The target is an antibiotic biosynthesis monooxygenase from Gammaproteobacteria. Its site is made mostly of β-strands, which offer backbone edges for pairing and a patch of hydrophobic side chains bordered by charged ones.

Target sequence: MLAELRELAVSQYGCVDIQSVTEGENEITISYWNSLDEIKIWKQDERHLRAQSMGREKWYKSYQVQVVEVLKDYKG

The starting design, a 79-residue minibinder: MAAYFAVTLPRSGDDFVFPSSDGEPRPPRGYRRLRVEFRRGDRSFAFYLFARSKRLLRRLIRRLARKSRLRYRIEDLNQ

Structures and outcomes here are all computed rather than measured, with the effect of each change judged from the predicted interface.

The binder's first strand lies between two target strands, hydrogen bonding to target T29, S31 and W33 on one side and Q64, Q66, V68 and V70 on the other. The binder's helix covers target Q19 to E23. Each variant is made from the best design so far, the incumbent, and its changes carry forward only if it comes out ahead.

S12→H, in the loop after the first strand, and L64→M, in the helix, together come out level with the start in the prediction. Where serine only brushed the target, histidine rests against target E25, W59 and Y60 and bonds to the W59 backbone. Methionine keeps leucine's partners and adds target T29. The extra contact brings no evident benefit.

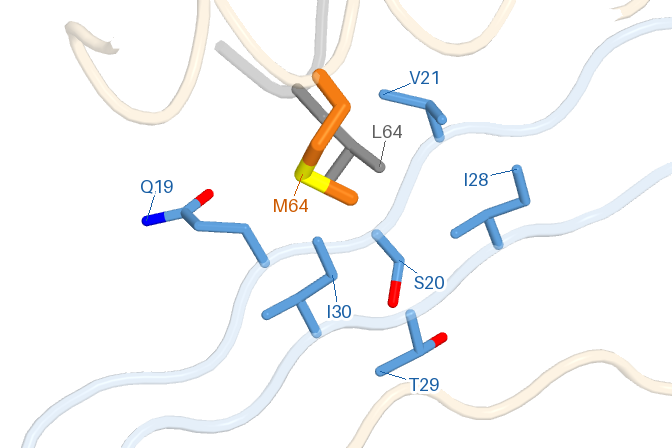
L64→M, with the old side chain gray, the new one orange, and target residues including V21, I28 and I30 blue. Only one of the repeated predictions is pictured each time, with dashes for its possible hydrogen bonds; a bond that most other predictions lack is treated as absent in the text.

A2→V near the N-terminus and F18→R in the long loop also leave the prediction about even. The pose shifts, and valine takes over the backbone bond to target W33 from binder A3 while meeting target S35, L36 and V67. Arginine still touches target Q64 but gives up V65 and Q66.

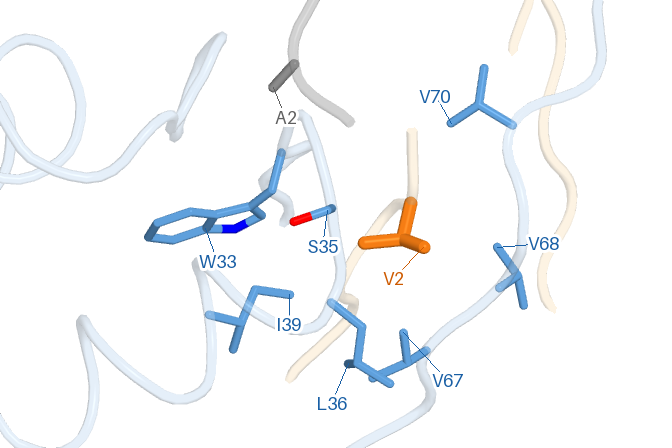
A2→V near target W33, S35, L36 and V67, with the old binder laid onto the new pose.

Pairing A46→Q in the third strand with R59→K in the helix makes no real difference. Either residue at binder position 46 merely grazes target V68, and lysine preserves the positive charge and the salt bridge to target E23.

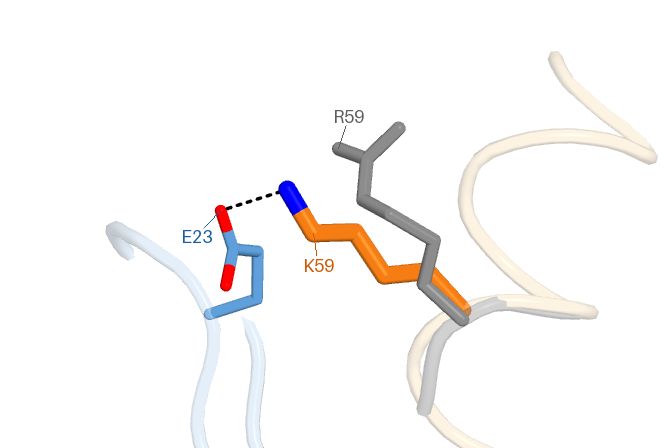
R59→K beside target E23.

With A3→S in the first strand and F18→L, the variant comes out ahead and becomes the incumbent. Serine keeps the backbone bonds to target W33 and V70 but no longer leans on N34. Leucine holds target Q64 and V65 while releasing Q66. These small losses do not explain the gain, and neither change can be credited alone.

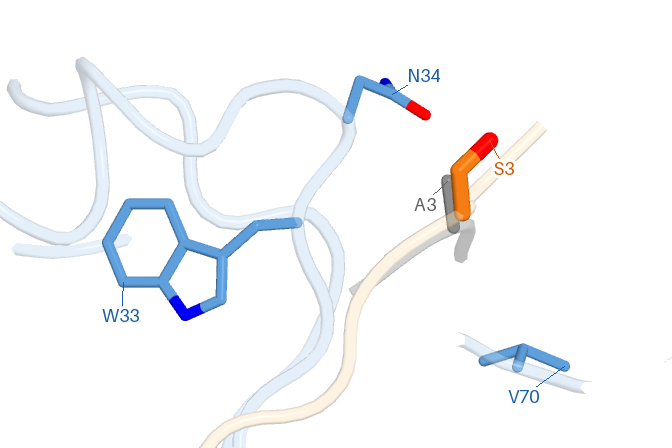
A3→S among target W33, N34 and V70.

R11→V at the end of the first strand and L60→A in the helix put the design behind in the prediction. Valine gains a backbone bond to target S62, but alanine hardly reaches target V21, E23 and I28, which leucine covered. Uncovering that partly hydrophobic surface may cost more than the new bond returns.

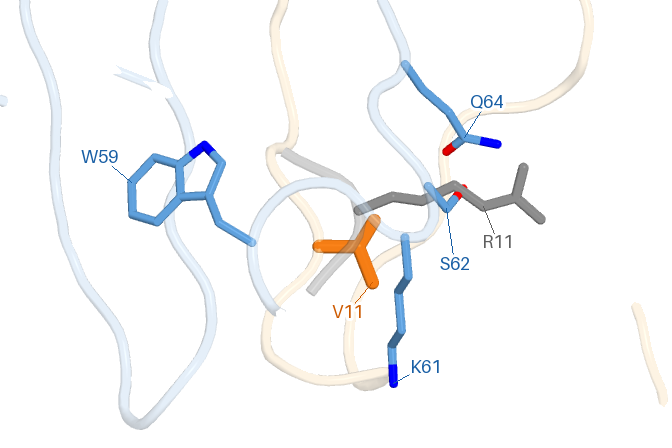
R11→V near target K61, S62 and Q64.

F5→A, alone in the middle of the first strand, comes out ahead and is kept. Phenylalanine lay against target I30, Y32 and V68, whereas alanine retains just the Y32 contact and the backbone bond to V68. Nearby, binder A2 gains target V16 and W33. The ring may have been too bulky for this stretch of strand to settle between its partners.

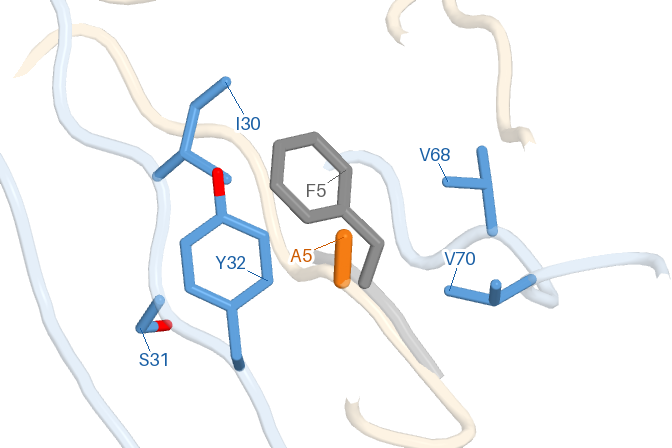
F5→A amid target I30, Y32 and V68.

The variant with P10→A in the first strand and F16→I in the loop comes out ahead too, and takes over as incumbent. Proline sat against target E27 and T29. Alanine, which has the amide hydrogen that proline lacks, pairs with the E27 backbone and nestles against target Y60 and Y63. Binder R11 switches its backbone pairing from target E27 to K61 and S62. Isoleucine simply maintains contact with target N26, so better strand pairing is the likelier cause.

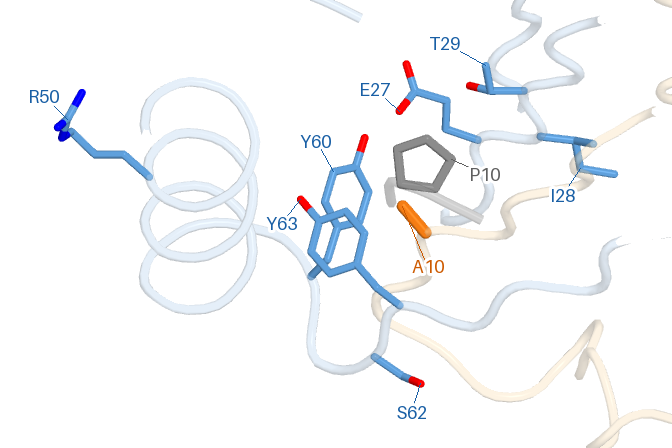
P10→A with target E27, T29, Y60 and Y63.

A10→S with the loop change D15→Y falls behind. Serine keeps the bond to target E27 but leaves Y60 and Y63, and binder R11 loses its pairing with target K61 and S62. Tyrosine removes a negative charge near target E25 and touches N26. A hydroxyl may suit the aromatic niche less well than a plain methyl, though the tyrosine could share the blame.

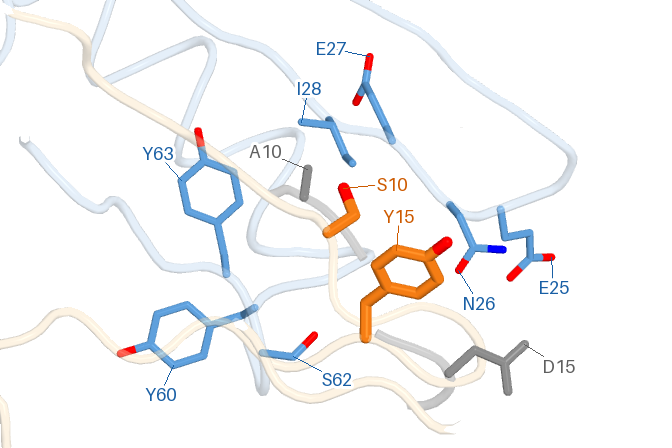
A10→S and D15→Y near target N26, E27, Y60 and Y63.

The prediction is about unchanged by S3→H plus F45→V in the third strand. Histidine reproduces most of serine's bonding to target W33, N34 and V70. Valine stays on target V68 and V70 but gives up I30 and Y32, while binder A5 picks up the I30 contact.

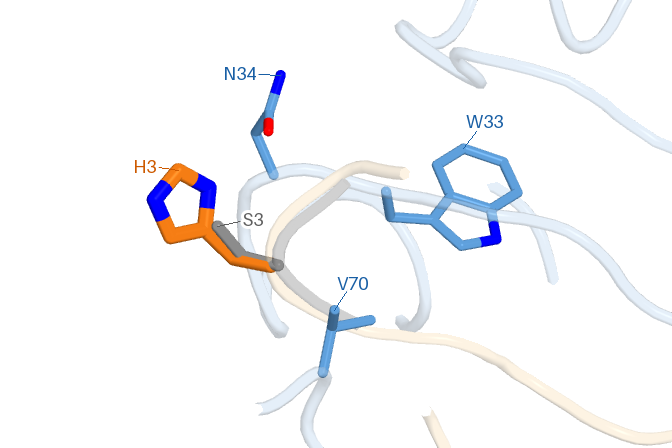
S3→H beside target W33, N34 and V70.

S3→P with A5→F comes out far behind. Proline cannot donate a backbone hydrogen bond, and the pairing with target W33 at this position disappears. Phenylalanine spreads over target I30, Y32, V68 and V70, restoring the bulk whose removal helped earlier. Both probably contribute.

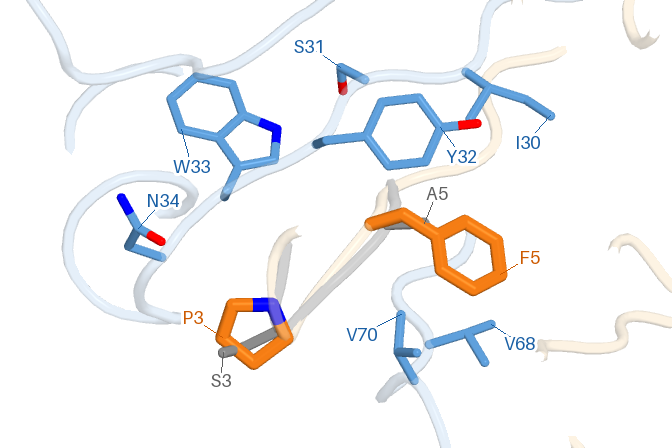
S3→P and A5→F against target I30, Y32, W33 and V70.

Two loop changes, G13→R and L70→K, finish level with the incumbent. Arginine lies against target E25, which glycine scarcely reached, and lysine takes leucine's place on target Y32. Some contacts at the binder's N-terminus are lost, perhaps offsetting any benefit.

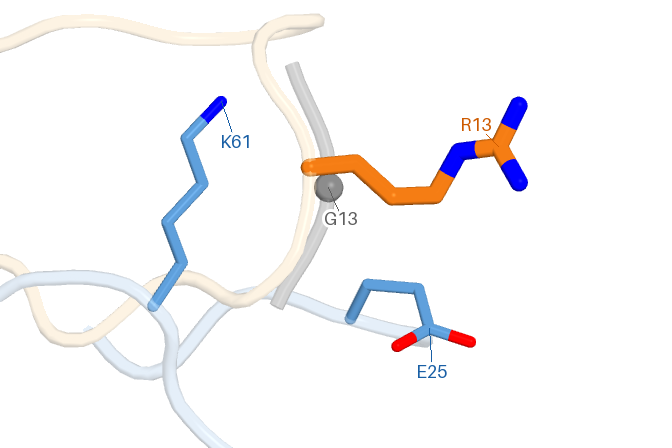
G13→R near target E25 and K61.

Combining S3→V and A10→P sets the design behind in the prediction. Valine preserves the backbone bonds but lacks serine's side-chain bond to target N34. Proline loses the backbone bond to target E27 and the contacts with Y60 and Y63, and binder L9 and R11 come unpaired from target Q64, K61 and S62. That disruption points to the proline.

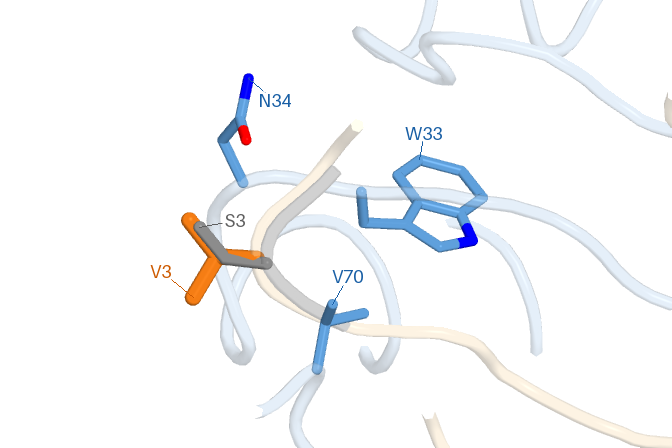
S3→V with target W33, N34 and V70.

On its own, the loop change V17→R comes out even. Valine only skimmed target Q64 and arginine finds no lasting partner, so this side chain seems to matter little.

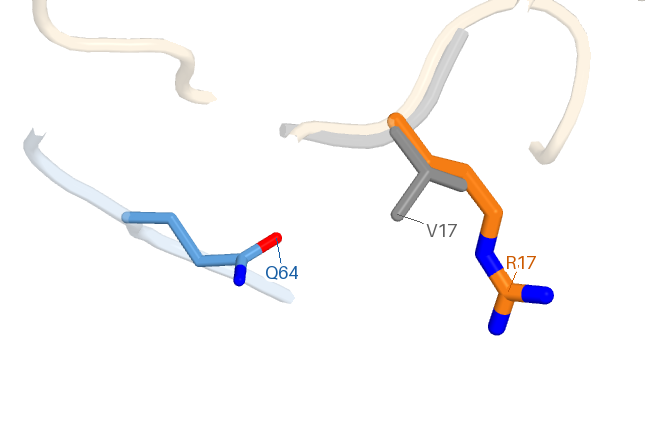
V17→R near target Q64.

A variant carrying S21→A in the long loop, F45→V and L70→R comes out ahead, and all three changes pass to the new incumbent. Binder position 21 has no persistent target contact either way. Valine touches target Y32, V68 and V70 and yields I30 to binder A5. Arginine keeps leucine's contact with target Y32, adds a hydrogen bond to it, and forms a salt bridge with target D17. Since F45→V appeared earlier in a level variant, these polar bonds are an attractive explanation, but they are not isolated.

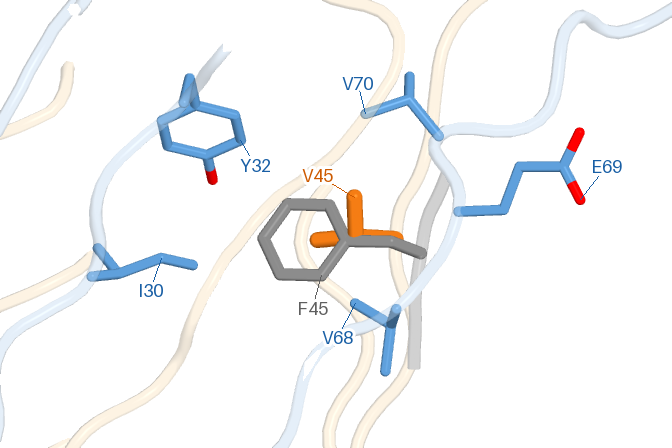
F45→V among target I30, Y32, V68 and V70.

V7→L in the first strand, I16→T and V45→M together land behind. Leucine trades target I30 for I28, threonine lets go of target N26, and methionine reaches I30 as binder A5 loses it. The larger side chains may crowd this hydrophobic patch, although the lost loop contact could also matter.

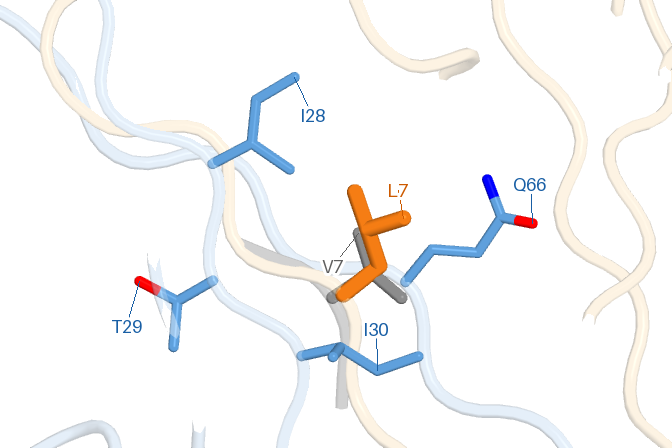
V7→L beside target I28, I30 and Q66.

The single change F47→D, in the third strand, comes out far behind in the prediction. Phenylalanine made only glancing contact with target I30, Q66 and V68, and the variant cannot be placed reliably on the target. A carboxylate is probably costly in these largely nonpolar surroundings, and the ring may also support the binder's own fold.

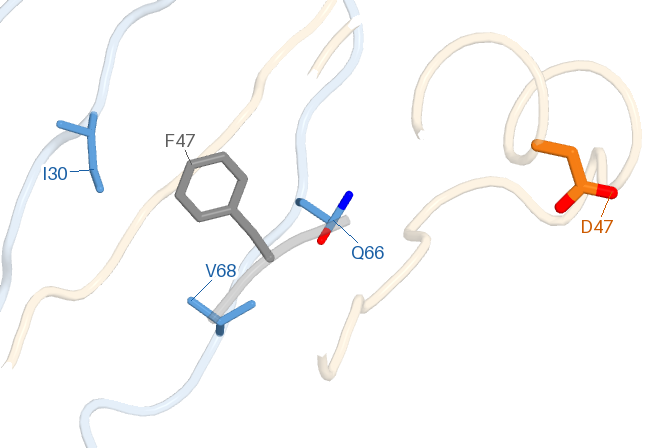
F47→D near target I30, Q66 and V68, with the variant laid onto the earlier design's pose.

R43→Y in the third strand and L60→K give a level result. Tyrosine replaces a like-charge approach to target K72 with direct contact. Lysine keeps leucine's contacts with target E23 and I28, reaches V21, and hydrogen bonds to N26 and the E23 backbone. Its long aliphatic stem may stand in for leucine as alanine could not.

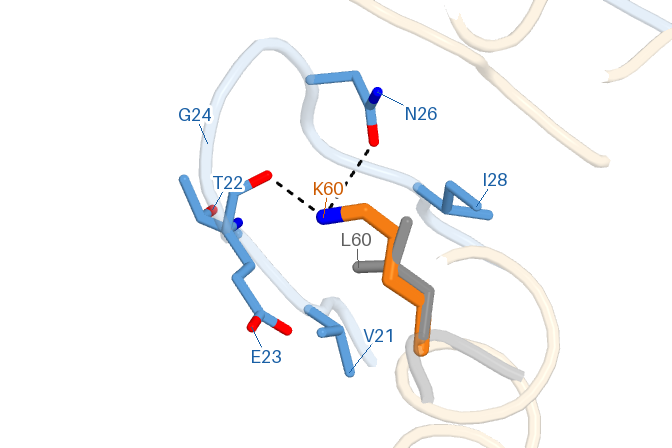
L60→K with target V21, E23, N26 and I28.

With T8→Q and R11→T in the first strand and S68→Y in the helix, the design drops far behind. Glutamine adds side-chain contact with target T29 and Y63, and tyrosine extends from target Q19 to S20. Threonine keeps the backbone pairing but swaps arginine's bond to target Q64 for bonds to E25 and N26, while binder D14 loses its salt bridge to target K61. The contacts do not readily explain so large a drop.

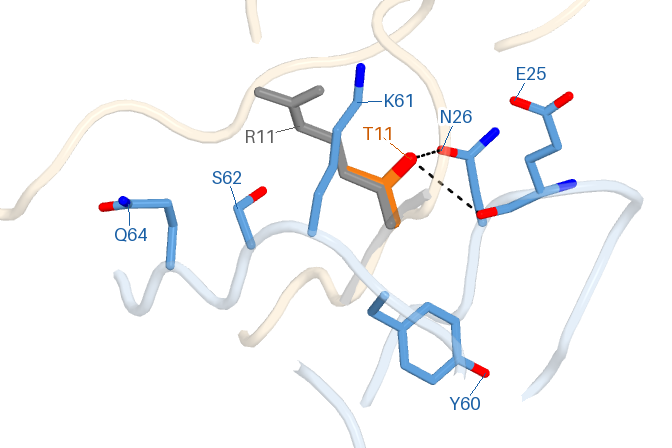
R11→T among target E25, N26, K61, S62 and Q64.

T8→S, A10→P and L18→F come out behind as a set. Serine loses threonine's contact with target V65, and phenylalanine gains target Q66 but forfeits the backbone bond to Q64. With proline at position 10, binder R11 again comes unpaired from target K61 and S62, which plausibly accounts for part of the loss.

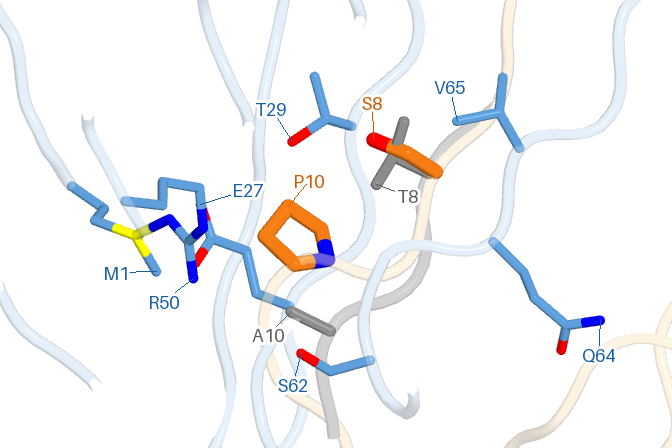
A10→P and T8→S near target E27, T29, S62 and V65.

The best design overall therefore carries A3→S, F5→A, P10→A, F16→I, F18→L, S21→A, F45→V and L70→R. It comes out far ahead of the start, with a confidently predicted interface.

Final sequence: MASYAAVTLARSGDDIVLPSADGEPRPPRGYRRLRVEFRRGDRSVAFYLFARSKRLLRRLIRRLARKSRRRYRIEDLNQ

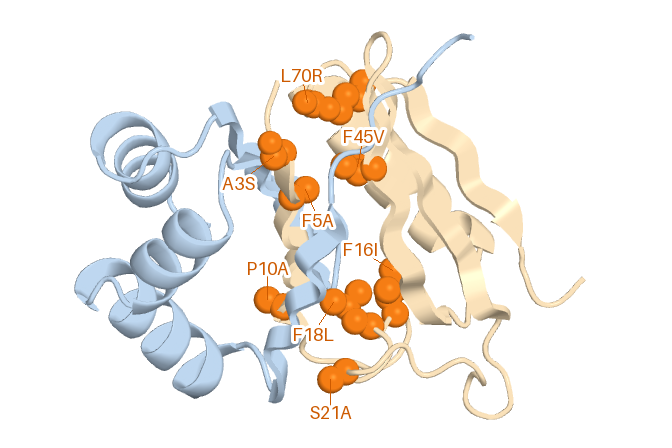
The final complex, with the target pale blue, the binder pale orange, and side chains that differ from the start as orange spheres.

What the predictions favor against this target is a continuous binder strand, from position 3 to 11, paired with target backbone along both edges. Alanine is preferred to phenylalanine at position 5, the only gain traced to a single change. Alanine also appears to suit position 10, where it bonds to target E27 and fits against Y60 and Y63. Binder V7, T8 and R11 are worth keeping, though they were only replaced alongside other changes.

Around that strand, the favored design covers target I28, I30, V68 and V70 with hydrophobic side chains, including valine at binder position 45 and leucines at 60 and 64, with phenylalanine close by at 47. At the rim, it sets positive residues at 59 and 63 against target E23, and arginine at 70 against target D17 and Y32. The predictions argue most directly against aspartate at 47 and a bulky ring at 5. From combined changes, they also discourage proline in the pairing strand, serine at 10 and a truncated side chain at 60.